Side-chain swaps in a nanobody against an Aha1-like protein

The target is the Activator of Hsp90 ATPase homolog 1-like protein from Micromonospora.

Target sequence: MLHMWDENLVGLWDSGPYDYGVMESSWICLRGDGTGWSAWANAAGGASLSQLTWICPHEGQVELRYTWTASGTGSPGAPPALTEVDEEGPDDTLVRTTFAVSMDMPSIGGPPVMTLHFEESVECSHRYGLLTREADHLLARSRQEQGSPSAP

Starting nanobody, numbered sequentially: QVQLQESGGGLVQAGGSLRLSCAASGNLDNITITGWYRQAPGKERELVAGISSSGGTYYADSVKGRFTISRDNAKNTVYLQMNSLKPEDTAVYYCAVAQRSSRRTYNSYYYWGQGTQVTVSS

In silico complex, binder last:
């Protein structure tokens, strides 16, 4: 089980191509080593960043295990960077869903994009367009080094 | 479950002002953003202003400098102060919230008010 990764999921995925008329956007980064992260941001600067691990227990099924989540205020950008953290801590959420990957037409228009479809929403969306397969270098964990490893 | 009650719409002359209110009730935990949308006849619904749980704000370019969004936490109410109104601001205005349900789950729940009509006469 621990070595069951579907290489088609490796990458940085962005809900943006499918975010017609909504207040929130989200991103999912899945690395080839079974680690990853997710993020969401809203139009008014609210943001969250989570660390996760992932496996594919069966073909067409993904399981995301959240381990750490920080939320607060983010800078503009895709994905956001947290500029102020209001709350952070351990997260034990497990999300399991089926998925498919195919070329599809974005809701916002434009040419077809490689799309990750989830049966159940992950973060804010059922559909994510591929930004890049080069996921292994994305998101260095941003931690302050001083003095507060055990935030309340 | 969140319930939203809008009020404050009406008929106003160009250059005038209105204040919309969106009172929220029910389970208000983990609301991340409250927004005001508007929809004019024959047009798509557009987000015109939003306020995050941490107090950040968003304004569409068409309303910047004229509209101000604010929140009264004691009343669980979000306001949209609309100044210098123009005929093109005529629309049904809707309040909406995005809420995460509990701990760390996907956030797909939007709750909407029934809308309040704003009509700006020239």
């Amino acid at each position: 089980m621990l070595h069951m990764w579907d290489e088609n999921l490796v990458g940085l995925w962005d809900s943006g191509p499918y975010d017609y008329g909504v207040m929130e956007s989200s991103w999912i980064c899945l690395r080839g080593d079974g680690t990853g992260w997710s993020a969401w941001a809203n139009a008014a600067g609210g943001a969250s960043l989570s660390q996760l691990t992932w496996i594919c227990p069966h073909e067409g099924q993904v399981e995301l295990r959240y381990t750490w989540t920080a939320s607060g205020t983010g800078s503009p950008g895709a994905p956001p960077a947290l500029t102020e953290v209001d709350e952070e801590g351990p997260d034990d959420t497990l999300v399991r869903t089926t998925f498919a990957v195919s070329m599809d037409m974005p809701s916002i228009g434009g040419p077809p994009v490689m799309t990750l479809h989830f049966e159940e929403s992950v973060e804010c969306s059922h559909r994510y367009g591929l930004l890049t397969r080069e996921a292994d270098h994305l998101l260095a964990r941003s931690r302050q080094e001083q003095g507060s490893p055990s935030a309340p | 479950q969140v319930q939203l009650q809008e009020s404050g719409g009406g008929l106003v002359q160009a250059g005038g002002s209105l204040r919309l209110s969106c009172a929220a009730s029910g389970n208000l935990d983990n609301i991340t953003i409250t927004g005001w949308y508007r929809q004019a006849p024959g047009k798509e619904r557009e987000l015109v202003a939003g306020i995050s749980s941490s107090g950040g704000t968003y304004y569409a370019d068409s309303v910047k400098g004229r509209f101000t969004i604010s929140r009264d936490n004691a009343k669980n109410t979000v306001y949209l102060q609309m100044n210098s109104l123009k005929p093109e601001d005529t629309a049904v205005y809707y309040c909406a919230v995005a809420q995460r349900s509990s701990r760390r789950t996907y956030n797909s729940y939007y709750y909407w008010g029934q809308g309040t009509q704003v009509t700006v006469s020239s």

All structures and effects here come from computation, and none from experiment.

1. The variant with G35N in CDR1 and T57N in CDR2 is predicted to lose much of its affinity. Originally, G35 only grazes the target's M23, and T57 its A44. The mutant has no reliable pose, so its contacts cannot explain the loss, though a side chain at 35 may crowd M23.

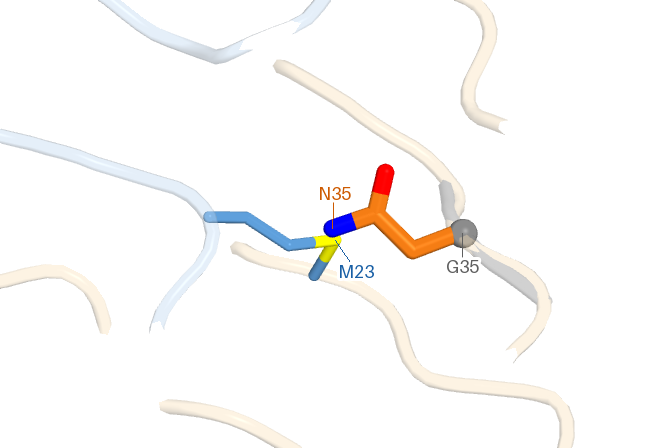
G35N overlaid on the earlier pose near target M23, with the old side chain gray, the new one orange and target residues blue, as in all close-ups. Dashes in these pictures mark polar contacts in a single prediction; only those that persist from model to model count as bonds in the text.

2. Swap in G35R and, in CDR3, N107D, and the nanobody is expected to end up much weaker than the start. N107 has no lasting target contact to lose, whereas arginine at 35 brings bulk and charge beside the target's hydrophobic M23. That makes G35R the likelier cause, but the pose is too uncertain to confirm it.

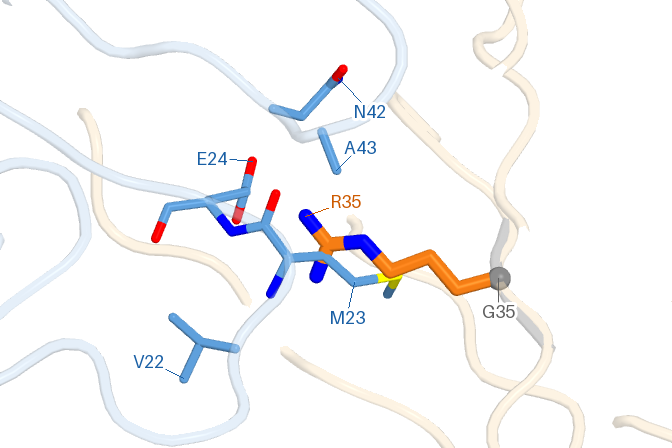
G35R overlaid on the earlier pose, near target M23, E24 and N42.

3. Against the start, S54G in CDR2 with A98S and Y110R in CDR3 is predicted to leave a poorer binder. Position 54 loses its faint touch on target T73. S98 gains a hydrogen bond and R110 a salt bridge to target E24, but the tyrosine's packing on V22 and hydrogen bonds to the target backbone disappear. The binder's R104 also leaves target S50, Y66 and D91. The new polar contacts apparently do not repay these losses.

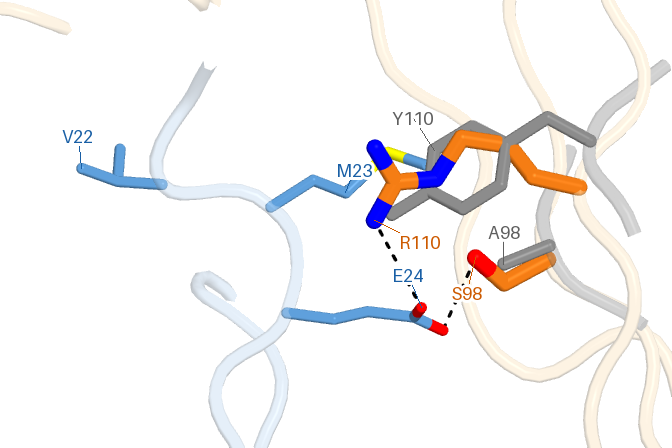
Y110R and A98S beside target V22, M23 and E24.

4. With A98I, Y106V and N107D, all in CDR3, the nanobody is modelled to associate more readily than the start. I98 packs on target M23 and E24, while V106 gives up the tyrosine's packing on S121 and E123. Previously idle, position 107 now hydrogen-bonds to target S121 and H126, good partners for a carboxylate. This plausibly helps, although no swap is tested alone. All three carry forward into the best design so far.

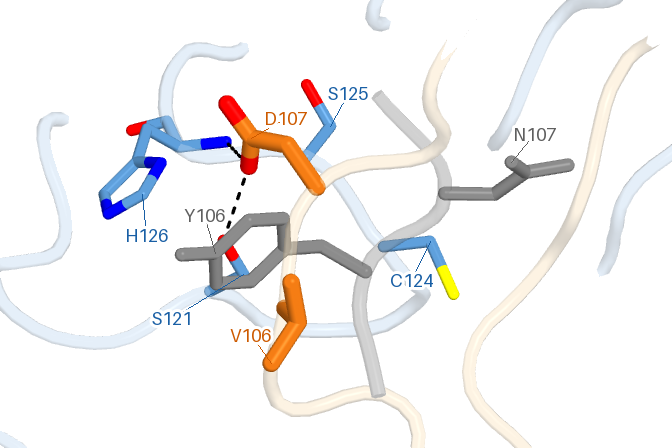
Y106V and N107D near target S121 and H126, with the old binder overlaid on the new pose.

5. The computed outcome of R100Y, S101G and R104F in CDR3 is a large loss of engagement, with no dependable pose. S101 hardly meets the target, but R100 forms salt bridges with its E24 and E123, and R104 with its D91 and E123. Neutral aromatic rings cannot pair with these acids, which probably explains the result.

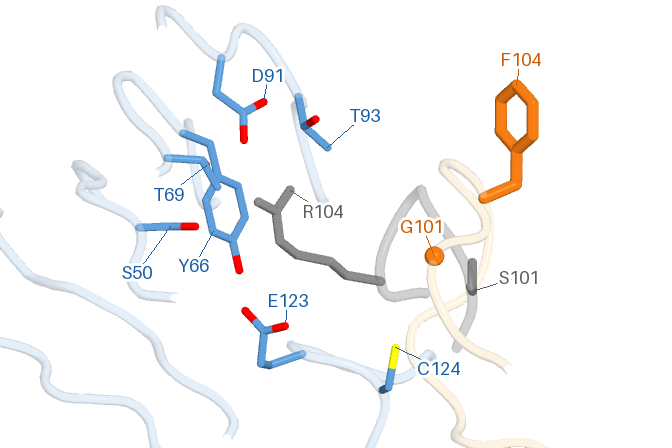
R104F and S101G overlaid on the earlier pose, near target Y66, D91 and E123.

6. The R103S and S108T variant, again altered in CDR3, is predicted to gain affinity. Either residue at 103 merely brushes target T93 and V95. T108 drops the serine's hydrogen bond to target E24 but keeps its backbone bond to C124, and the binder's R100 picks up a hydrogen bond to S26. These small shifts do not clearly explain the gain. This mutant becomes the best design so far.

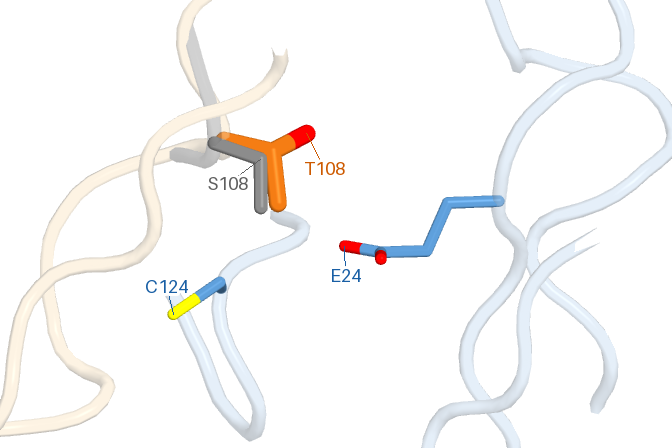
S108T beside target E24 and C124.

7. Swap in Y58F in CDR2 and R104H, and the predicted result is a far weaker binder. F58 packs on target A43 and A44 just as tyrosine does. H104 still hydrogen-bonds to target D91 and E123, but the salt bridges go, along with the bonds to S50, T69 and T93. Histidine is probably too short and too weakly charged to replace arginine here.

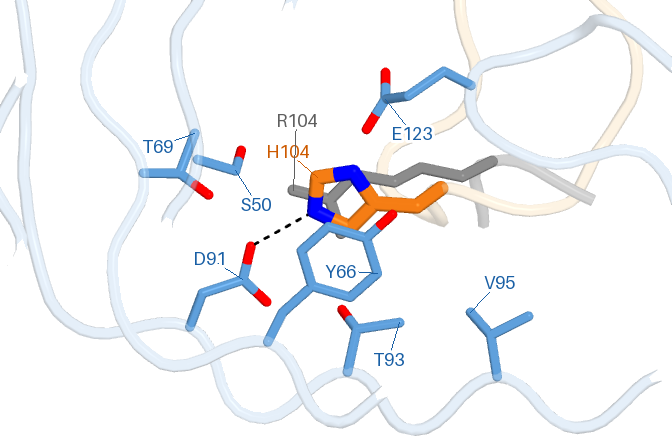
R104H among target S50, Y66, T69, D91, T93 and E123.

8. Against the best design so far, T57Y, R100Y and T108V are predicted to leave a much poorer binder, without a trustworthy pose. T57 barely reaches the target, and T108 bonds to it through the backbone, which valine retains. Suspicion therefore falls on losing R100, which lies on target W40 while pairing with E24 and E123.

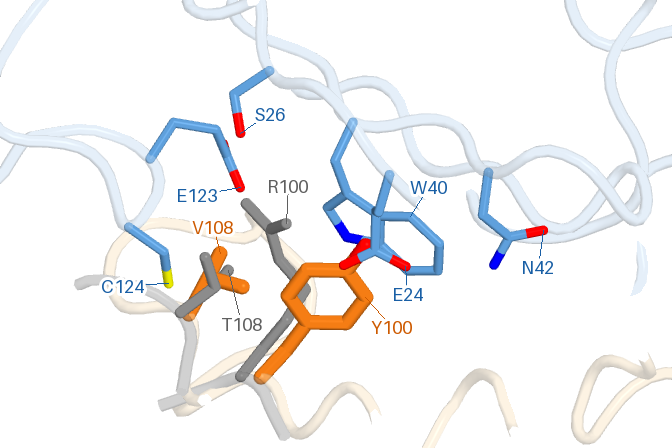
R100Y and T108V overlaid on the earlier pose, near target E24, W40, E123 and C124.

9. Carrying R100N, S101N and T105H in CDR3, the nanobody is expected to associate far less readily, and its placement is uncertain. Asparagine at 100 is polar but lacks arginine's reach and charge, a likely handicap between the target's glutamates. Replacing T105, which rests on target V95, could also contribute.

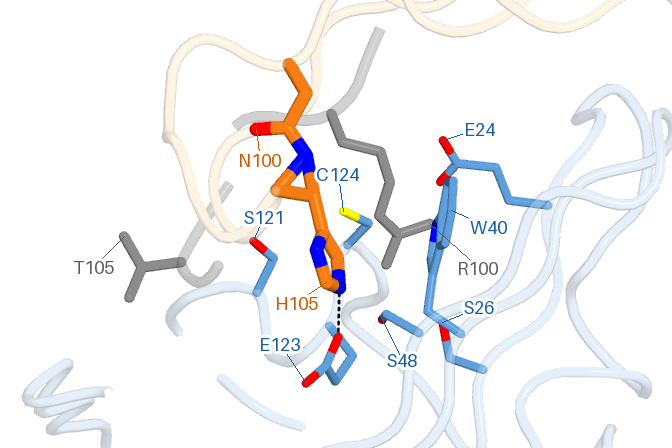
R100N and T105H near target E24, W40, S121 and E123.

10. The predicted outcome of I98A and S102R in CDR3 is improved engagement. Back to alanine, position 98 packs on target E24 but no longer on M23, and neither residue at 102 holds a steady contact. Framework residues Y37 and E44 regain hydrogen bonds to the target's G21 backbone and Y20. Perhaps the smaller side chain lets the nanobody settle, or the added charge suits this acidic target. Both swaps enter the best design so far.

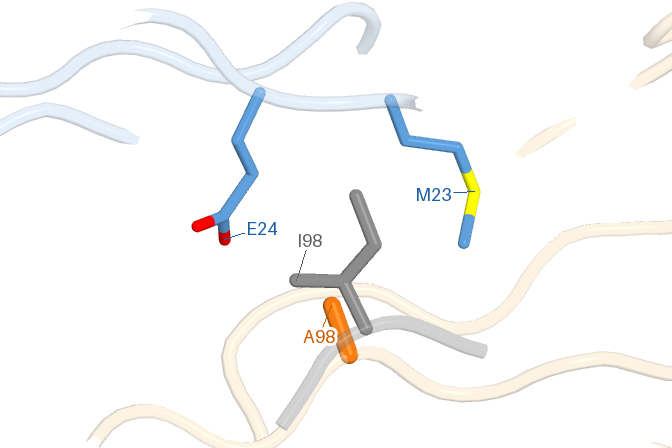
I98A beside target M23 and E24.

11. The D107N and T108I variant is expected to lose affinity heavily. N107 keeps hydrogen bonds to target S121 and H126 but loses the aspartate's packing on S125 and H126. I108 rests against target C124 without the backbone bond, and the binder's T105 loses its backbone bond to S121. CDR3 seems to loosen from this whole stretch.

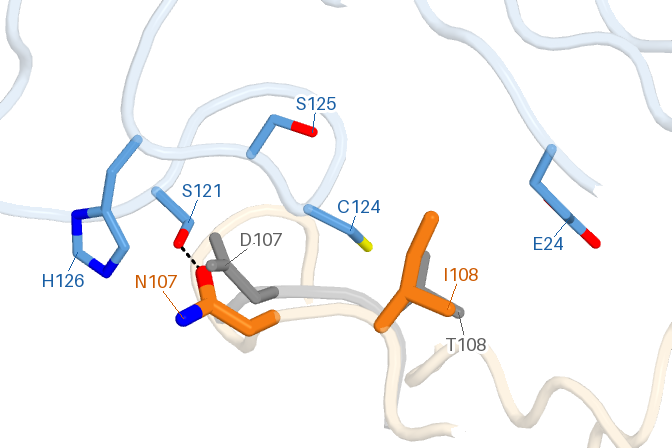
D107N and T108I near target S121, C124, S125 and H126.

12. Swap in T105I and T108P, and the modelled binder ends up much weaker. I105 keeps packing on target V95 and adds E120, but P108 loses steady contact, and the binder's R104 loses its bond to T93. Proline has no backbone NH and restricts the loop's shape, either of which could break the pairing with target C124.

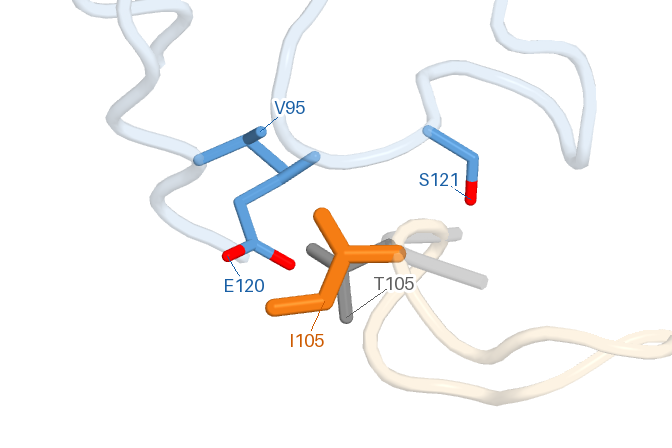
T105I beside target V95, E120 and S121.

13. Against the best design so far, R100V, S103I and R104K are predicted to leave a far poorer binder, with no convincing pose. S103 has little contact to lose. Valine removes the charge at 100, while lysine keeps it at 104 but lacks the broad guanidinium group that bonds to target S50, T69 and T93. With both arginines gone, their separate costs remain unknown.

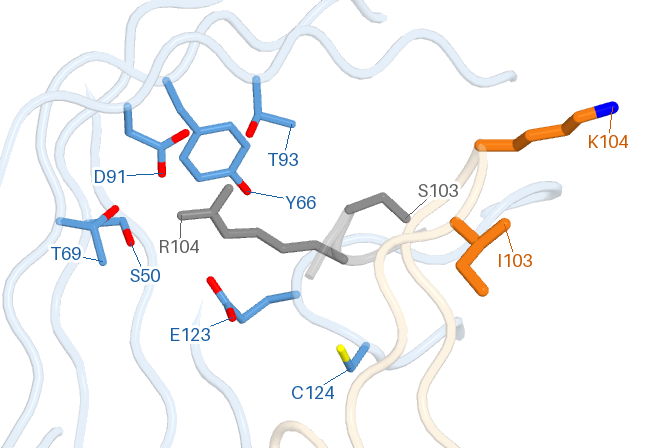
R104K and S103I overlaid on the earlier pose, near target S50, T69, D91 and E123.

14. With G35I and S103T, the nanobody is computed to associate less readily. T103, like serine, only skims target T93 and V95. I35 now packs on target M23, but the binder's I33 loses that contact, and its T32 and Y37 lose hydrogen bonds to E24 and G21. The new side chain appears to displace its neighbors.

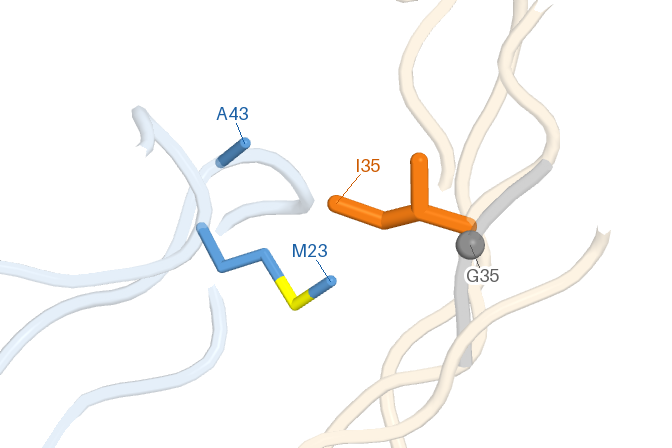
G35I beside target M23 and A43.

15. The predicted outcome of T105D, T108I and Y110F is a steep loss of engagement. Positions 105 and 108 let go of target V95, S121 and C124. F110 still packs on M23 but leaves V22 and, lacking a hydroxyl, makes no bonds to the target backbone. The binder's R102 takes over from R104 at target S50 and Y66, suggesting a rearranged loop.

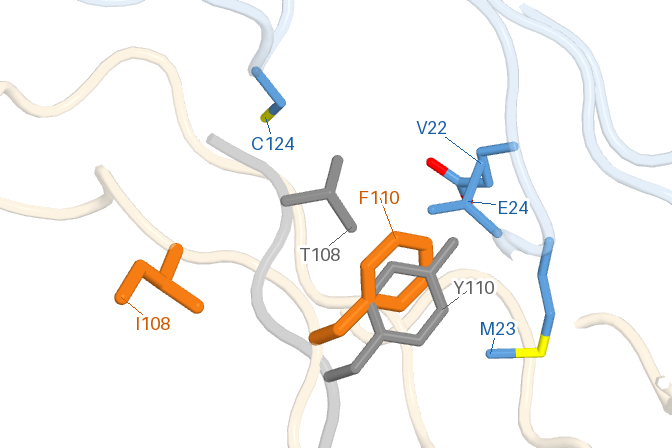
Y110F and T108I near target V22, M23, E24 and C124.

16. The G35L and T108N variant is predicted to lose a great deal of affinity. L35 packs on target M23, again seemingly at the expense of the binder's I33. N108 hydrogen-bonds to target E24 but loses the backbone bond to C124. Both swaps add a contact while an established one disappears.

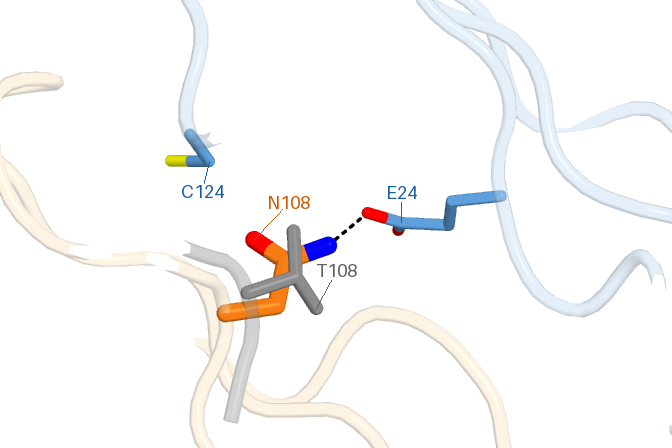
T108N beside target E24 and C124.

The best design overall is mutant 10, which differs from the start by S102R, R103S, Y106V, N107D and S108T. It has a confidently modelled interface and is predicted to bind far better than the starting nanobody.

Final sequence: QVQLQESGGGLVQAGGSLRLSCAASGNLDNITITGWYRQAPGKERELVAGISSSGGTYYADSVKGRFTISRDNAKNTVYLQMNSLKPEDTAVYYCAVAQRSRSRTVDTYYYWGQGTQVTVSS

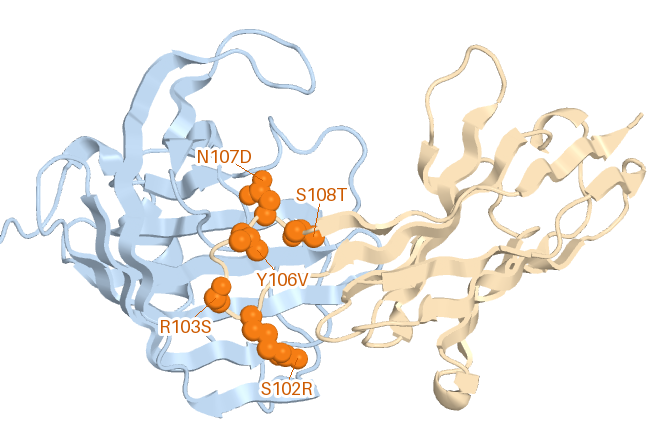
The final complex, with the target pale blue, the binder pale orange and side chains that differ from the start as orange spheres.

For this target, the predictions favor arginines at binder positions 100 and 104, facing the acidic E24, D91 and E123. Every mutant replacing either does far worse, although always alongside other swaps. They also favor a CDR3 that follows the target from S121 to H126, with threonines at 105 and 108 making backbone bonds and aspartate at 107 supplying a short polar side chain.

Around target M23, the preferred binder packs with I33, Y37, L47 and Y110, and keeps the tyrosine hydroxyls for bonding to the target backbone. T32 supplies a hydrogen bond to target E24, while S52 and Y58 cover A44. Glycine at 35 and alanine at 98 suffice. The predictions argue against filling position 35, putting proline or larger side chains at 108, and adding contacts that cost the existing hydrogen bonds and salt bridges.